Biochemist: The target is a four-helix bundle protein from a Bacteroidota bacterium, and the starting design is an 85-residue minibinder.

Target: MNLNTETMRQDIELRLVDFAASGIKLAGIIKKDPLYKGLADQIIRSSTSSALNYGEAQNAQSKRDFIHKSSIVLKELRETHINLQILEKAENFCQLGLLVNLLKENNELLAIFTTSIKTAKKNLKKESGG

Starting design: WEIDVLVYAFLLGGFQFDDPDEISNPSSQIEVFIEVLEDFENEGEPSSDQKKLVSFLKDIKSKGEKLSFKDLFKKLYNFIKKLRK

The predicted pose of the binder on its target:
Amino acid sequence: MNLNTETMRQDIELRLVDFAASGIKLAGIIKKDPLYKGLADQIIRSSTSSALNYGEAQNAQSKRDFIHKSSIVLKELRETHINLQILEKAENFCQLGLLVNLLKENNELLAIFTTSIKTAKKNLKKESGG
Amino acid sequence: WEIDVLVYAFLLGGFQFDDPDEISNPSSQIEVFIEVLEDFENEGEPSSDQKKLVSFLKDIKSKGEKLSFKDLFKKLYNFIKKLRK
């Protein structure tokens, strides 16, 4: 596999855009029940914000800037994940395939950003100590 | 978390600002990855696969091999494939 940092960044950007698009689709489904209108709106906001903030993180000028901007992405992904878990626990939608797939993708994106930020933080310390 | 995702994330965060083919010290990134994984263990997020990955990385580090980024990636990819079999 030919690894290129630009290809990796483009892959993550596409995954976040697809994640947000799927979040909007889920929101449309659950909004049909008025009890879930507020949750649907939150999912749209946080999932779309995660993609937008990652777009900003790709333009980071330093490792410190990358850590800051990526931490905002992580925050939005955590909020989205909690809301998806609430839907799963509510059981009205727990077997909806879209929800199951979104939970899985959300968890992977959380792993990616948590690990990437920790790695970048440790690399930053080595440079300053170095 | 699945170790293939963690490996991918490590490569993203460790090499965001560097061309992987031009990394002058890939062995130091092995140390960083071990530290990240051990942080996860201390935070209560370890899996048996993660522990195996840490052991694998420590073995690579102890051998003191000079690795290119492609060599490191290949070793990690093969390790993941062996776990899936």

How does the binder sit?

Structural biologist: All the structures and binding effects here are computed from modelled interfaces, not measured. The binder's first helix lies against target M8, I12, I112 and T115. Its second runs along the target's last helix, offering acidic side chains to K118, K122 and K126. The loop between them reaches target F66, and its fourth helix touches the target's N-terminus.

Biochemist: Does V5D disrupt association with the target?

Structural biologist: No, predicted association is unaffected. In the first helix, valine packs against target E108 and I112. Aspartate keeps the I112 contact and forms a salt bridge with target R15, but sits near the negative E108, so attraction and repulsion may cancel. The start remains the running best.

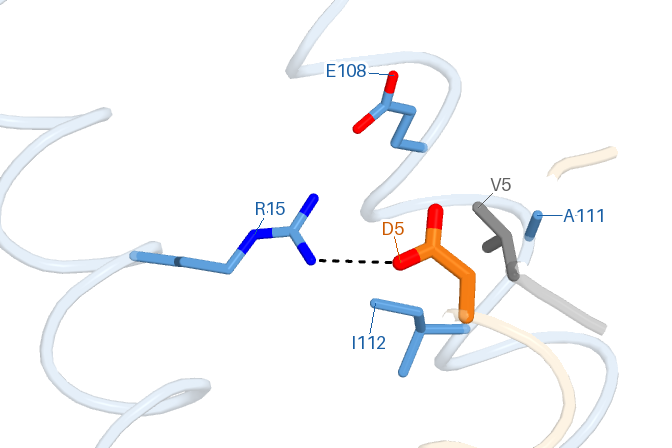
V5D beside target R15, E108, A111 and I112, with the old side chain gray, the new one orange and target residues blue. Each close-up shows one of several predicted models, with close polar atoms joined by dashes; the text goes by what most predictions agree on, which may be fewer bonds.

Biochemist: If A9V, V32D and F69W were the only differences from the running best, would binding remain the same?

Structural biologist: No, it is predicted to decrease sharply. Originally, A9 rests against target I112 and T115, V32 against T119, K122 and K126, and F69 against L3. The mutant has no reliable modelled placement. Added bulk or a charge in a packed site could be responsible, but I can't single out one mutation.

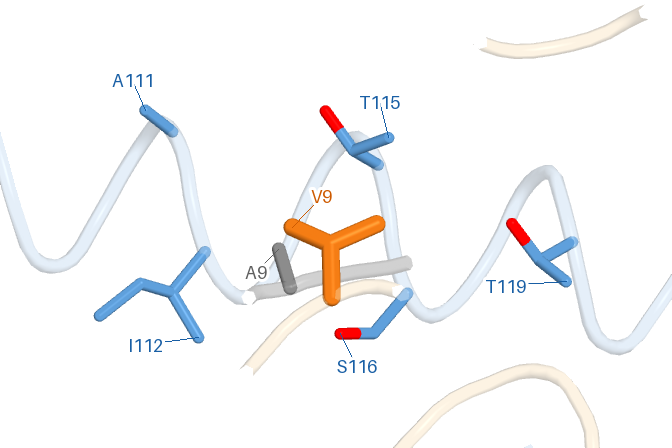
A9V with target A111, I112, T115, S116 and T119.

Biochemist: Is binding lost with S28A?

Structural biologist: No, it's predicted to be preserved. This second-helix serine only grazes target K126, and alanine makes no lasting contact, so the hydroxyl seems dispensable. The running best stands.

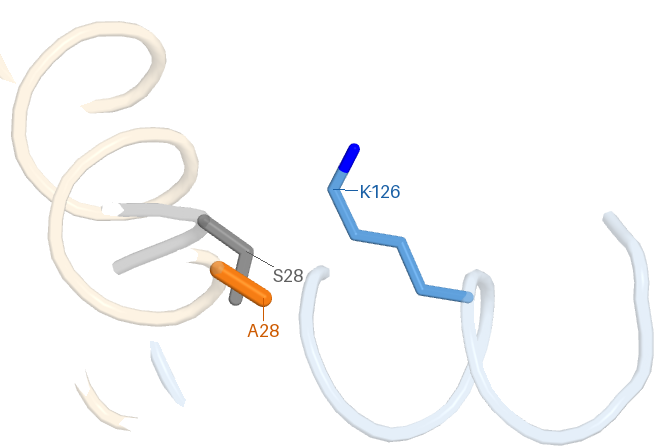
S28A with target K126.

Biochemist: Describe the change in predicted affinity resulting from G13A.

Structural biologist: Predicted affinity holds steady. Glycine, in the first helix, skims target S116, T119, A120 and N123. Alanine packs against S116 and T119, so a methyl fits, but it earns too little to be kept.

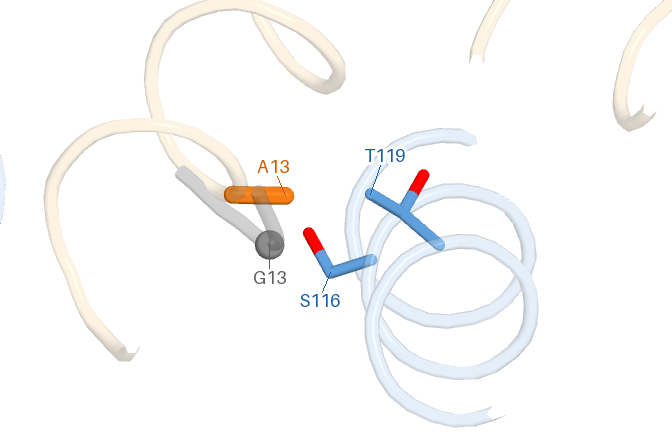
G13A with target S116 and T119.

Biochemist: Does F73V disrupt association?

Structural biologist: No, modelled association is unaffected. The fourth-helix phenylalanine covers target M1 and L3. Valine retains L3 while binder Y77 picks up M1, which may compensate for the missing ring. We keep phenylalanine.

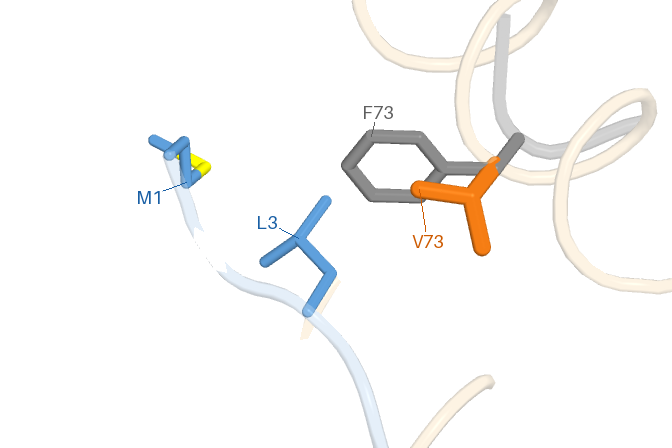
F73V with target M1 and L3.

Biochemist: With G13Q, E35D and E43D together, would binding remain the same?

Structural biologist: No, it is expected to decrease. Binder E35 and E43 originally form salt bridges with target K122 and K118. Shorter aspartates might fall short, and glutamine might crowd the space by target S116 and T119. With no dependable structure for this mutant, those remain guesses.

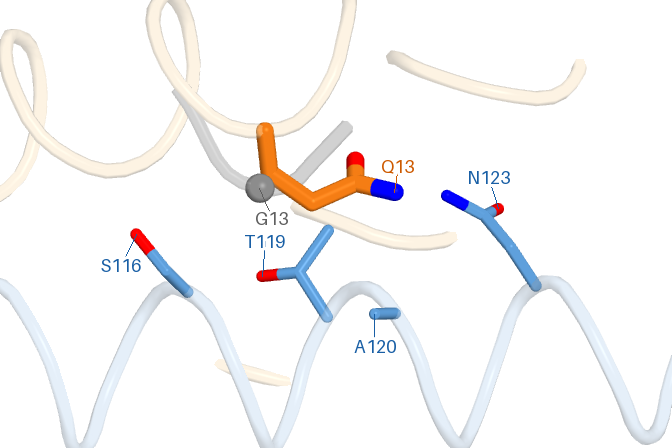
G13Q with target S116, T119, A120 and N123.

Biochemist: Is binding lost with F15H?

Structural biologist: No, the prediction is that it's preserved. This loop phenylalanine brushes target T5, and histidine packs against it. Either ring seems acceptable at this edge, and the running best is unchanged.

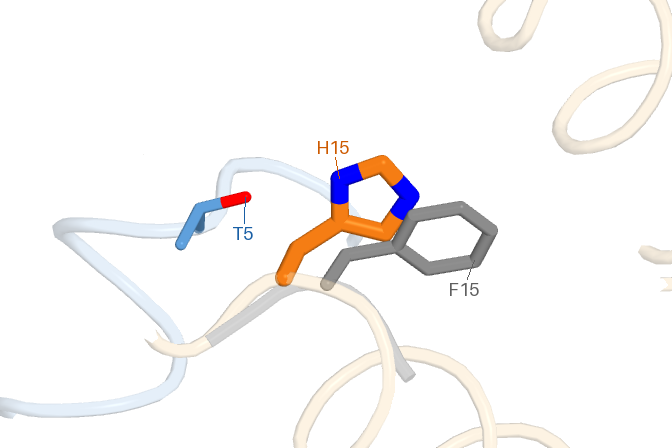
F15H with target T5.

Biochemist: What happens to predicted affinity with Q16R, V32D and D39N?

Structural biologist: Predicted affinity falls. In the running best, Q16 packs on target F66 and hydrogen-bonds to R9 through its backbone, while D39 pairs with target K122. The mutant can't be placed with confidence. V32D has now appeared in two losing combinations, which makes losing valine's nonpolar packing a suspect, though it isn't isolated.

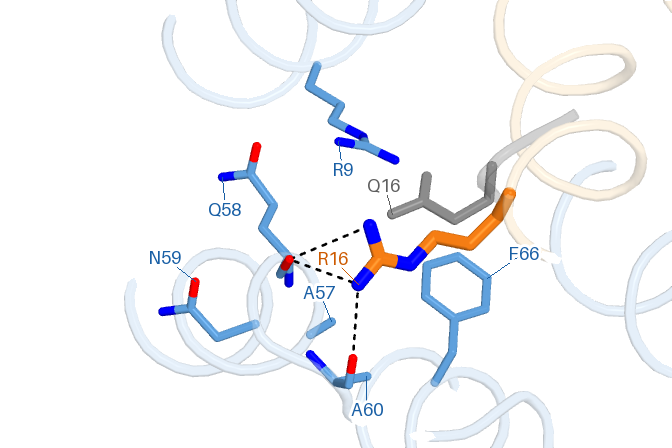
Q16R with target R9, A57, Q58, N59, A60 and F66.

Biochemist: Does E43D alone disrupt association?

Structural biologist: No, predicted association is unaffected. The shorter side chain gives up the salt bridge to target K118 at no apparent cost, so this mutation alone doesn't account for the loss with G13Q and E35D. We still have the starting design.

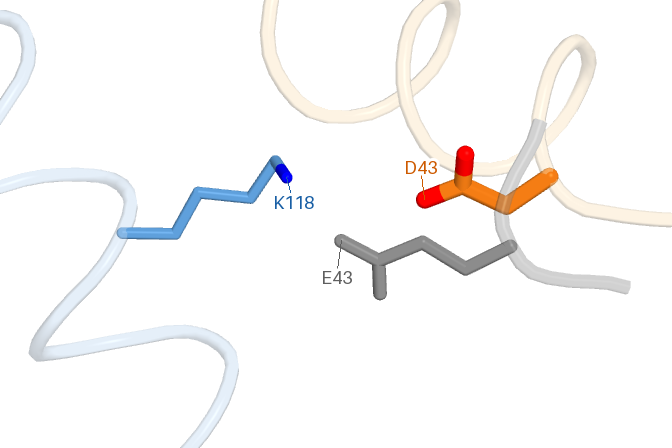
E43D with target K118.

Biochemist: If A9G were the only difference, would binding remain the same?

Structural biologist: No, it is predicted to increase. Alanine packs against target I112 and T115, with a backbone hydrogen bond to S116. Glycine hardly touches them, and the backbone of binder G13 now bonds to S116. Binder L6 and V36 lose contact with target T115 and T119, respectively. Glycine usually costs helix stability, but removing the methyl may let this helix seat more comfortably. This becomes the running best.

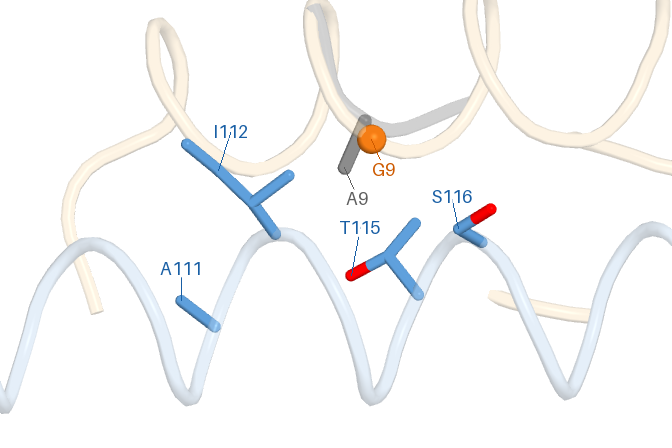
A9G with target A111, I112, T115 and S116.

Biochemist: On that background, is binding lost with V5D?

Structural biologist: No, the models show a gain. Valine here contacts target E108 and A111. Aspartate packs against E108 and I112, and binder L12 gains contacts with target R9 and I12. The like charge of E108 is still close and there is no R15 salt bridge, so a shift in packing is a likelier explanation than charge. A mutation that was neutral before A9G is now carried forward.

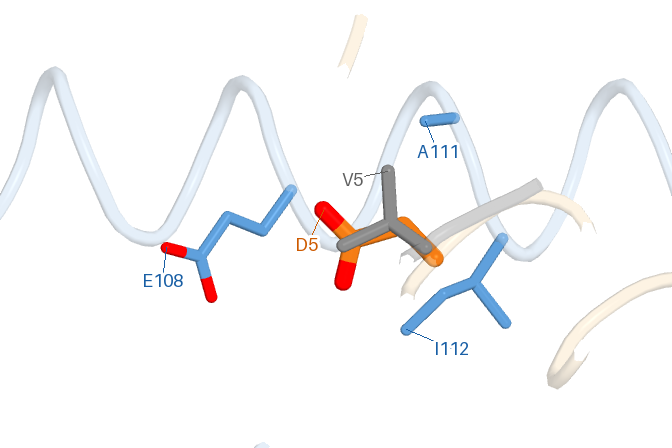
V5D with target E108, A111 and I112.

Biochemist: Describe the change in predicted affinity from S28K.

Structural biologist: Predicted affinity holds steady. Neither serine nor lysine keeps a contact with the target, which fits a position outside the interface. Serine stays.

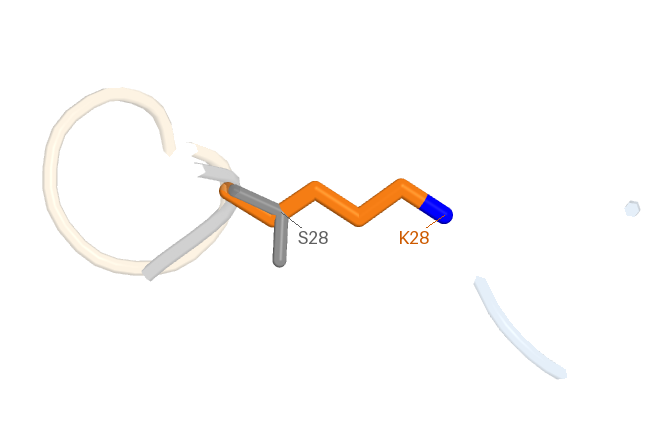
S28K, with no target residue near enough to be drawn.

Biochemist: Does Q16F disrupt association?

Structural biologist: No, computed association is unaffected. Glutamine packs on target F66. Phenylalanine adds R9 and Q58, plus a backbone hydrogen bond to R9. However, binder L12 leaves target M8 and I12, and binder D39 loses a salt bridge to K118, perhaps offsetting that. It isn't kept.

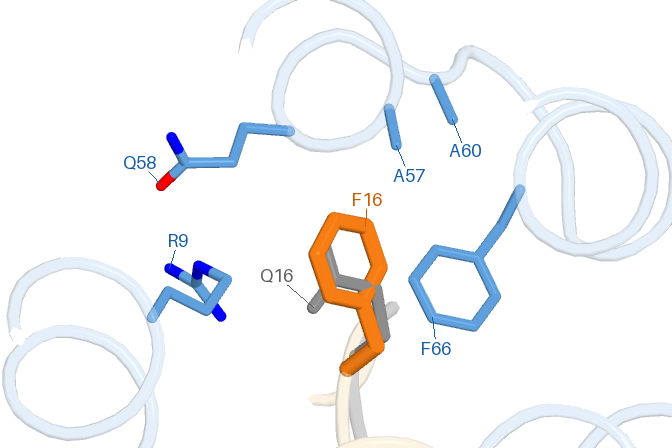
Q16F with target R9, A57, Q58, A60 and F66.

Biochemist: With Y8W, E35V and F40N, would binding remain the same?

Structural biologist: No, predicted binding would decrease. In the first helix, tryptophan loses tyrosine's contact with target I12 and its hydrogen bond to the M8 backbone. In the second, valine forfeits the salt bridge to target K126, and asparagine trades phenylalanine's packing on T114, T115 and K118 for a hydrogen bond to K118. Poorer packing on both helices is plausible, but the mutations can't be separated.

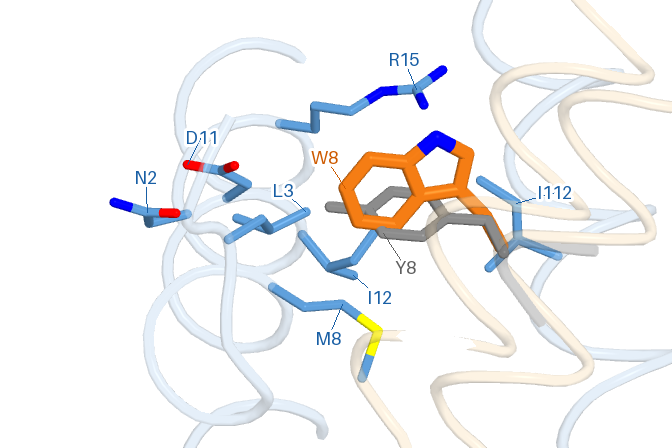
Y8W with target N2, L3, M8, D11, I12, R15 and I112.

Biochemist: Is binding lost with V32I?

Structural biologist: No, it's expected to be preserved. Isoleucine keeps valine's contacts with target T119, K122 and K126 and adds N123. Either branched hydrocarbon seems to suit the nonpolar stems of those lysines. The running best keeps valine.

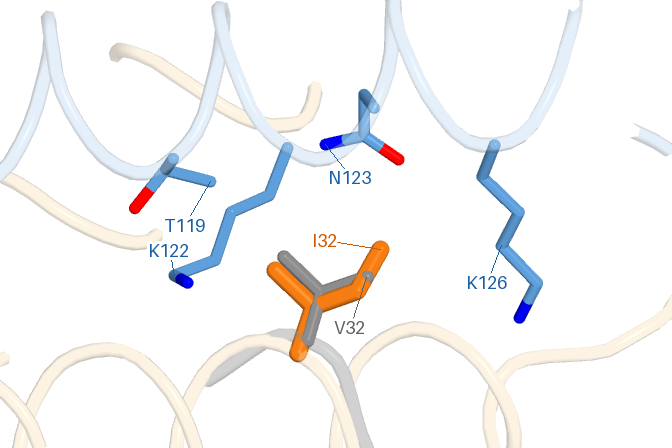
V32I with target T119, K122, N123 and K126.

Biochemist: How does predicted affinity respond to F17R?

Structural biologist: It holds steady. The loop phenylalanine packs against target A60, S62, K63 and F66. Arginine instead hydrogen-bonds to the backbone of target Q58, and binder D19 gains a salt bridge with K63. Polar contacts may stand in for the ring, but the mutant isn't adopted.

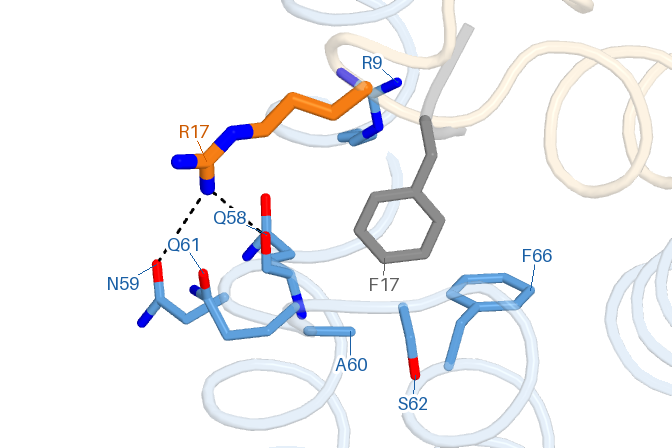
F17R with target R9, Q58, N59, A60, Q61, S62 and F66.

Biochemist: Do Y8I, F17Q and F40Y together disrupt association?

Structural biologist: No, association is predicted to be promoted. Isoleucine gives up target M8 but keeps the nonpolar I12 and I112. Glutamine leaves the F66 patch and only skims target R9 and Q58, while the backbone of binder F15 bonds to R9. Tyrosine still packs on target T114 and K118 and adds hydrogen bonds to the side chain and backbone of T115. That is appealing chemistry, but the credit is shared, and all three enter the running best.

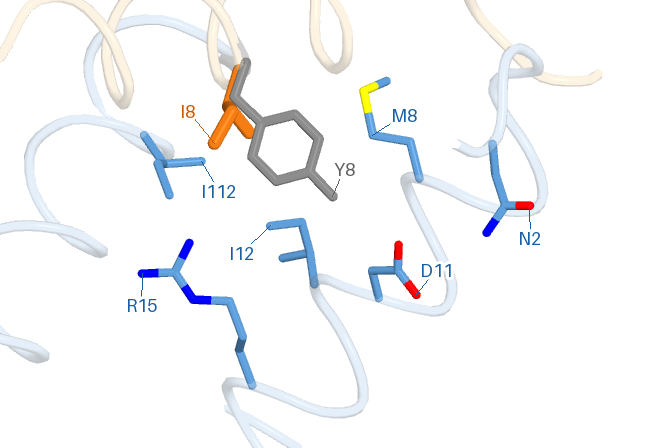
Y8I with target N2, M8, D11, I12, R15 and I112.

Biochemist: If the reversal Q17F were the only difference, would binding remain the same?

Structural biologist: Yes, it is predicted to remain the same. The ring regains target A60, S62, K63 and F66 without benefit. That suggests the preceding gain comes from Y8I, F40Y or both. Glutamine stays.

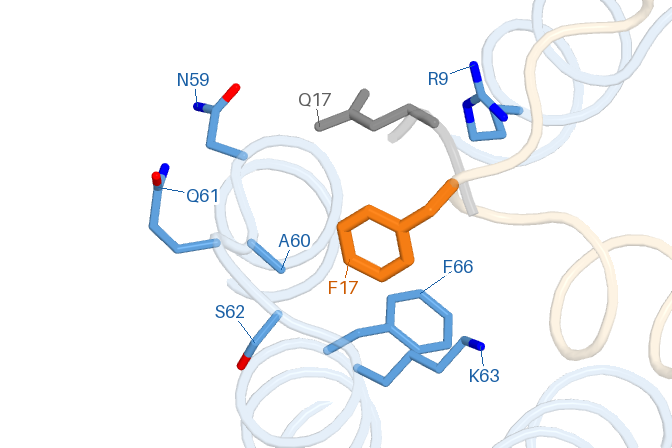
Q17F with target R9, N59, A60, Q61, S62, K63 and F66.

Biochemist: Is binding lost with W1M, Q29E and F73L?

Structural biologist: No, in the models it's preserved. At the binder's N-terminus, methionine keeps target A111 but loses tryptophan's packing on L110 and T114 and its hydrogen bond to N107. Glutamate drops glutamine's bond to target N123, and leucine still touches target L3. The contacts don't explain why those losses cost so little. None is carried forward.

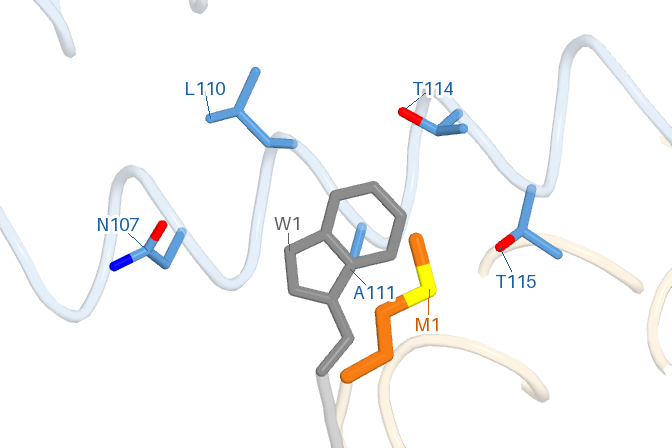
W1M with target N107, L110, A111, T114 and T115.

Biochemist: Which design is best overall?

Structural biologist: The one carrying V5D, Y8I, A9G, F17Q and F40Y. Its interface is confidently modelled, and it is predicted to bind far better than the start.

Final design: WEIDDLVIGFLLGGFQQDDPDEISNPSSQIEVFIEVLEDYENEGEPSSDQKKLVSFLKDIKSKGEKLSFKDLFKKLYNFIKKLRK

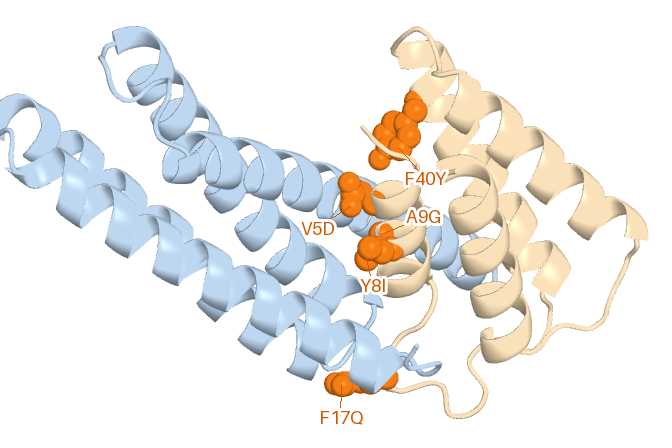
The final complex, with the target pale blue, the binder pale orange and side chains that differ from the start as orange spheres.

Biochemist: What does this target want from a binder?

Structural biologist: The predictions favor an interface carried by the binder's first two helices. On the first, they favor glycine at 9, opposite target I112, T115 and S116, and, with that in place, aspartate at 5. Position 13 suits a small residue, and nonpolar side chains at 8, 11 and 12 cover target M8, I12 and I112.

On the second, they favor valine or isoleucine at 32 and an aromatic ring at 40, with Y40 and I8 supported as a pair. Acids at 35 and 39 complement the target's lysines, while the salt bridge from 43 looks optional. Binder positions 15, 16, 17, 28 and 73 tolerate the single changes tried, and extra contacts there bring no predicted gain.

I would avoid bulk at 9 or 13, aspartate at 32, and tryptophan at 8 alongside a small polar residue at 40, remembering that each of those warnings comes from a combined mutant.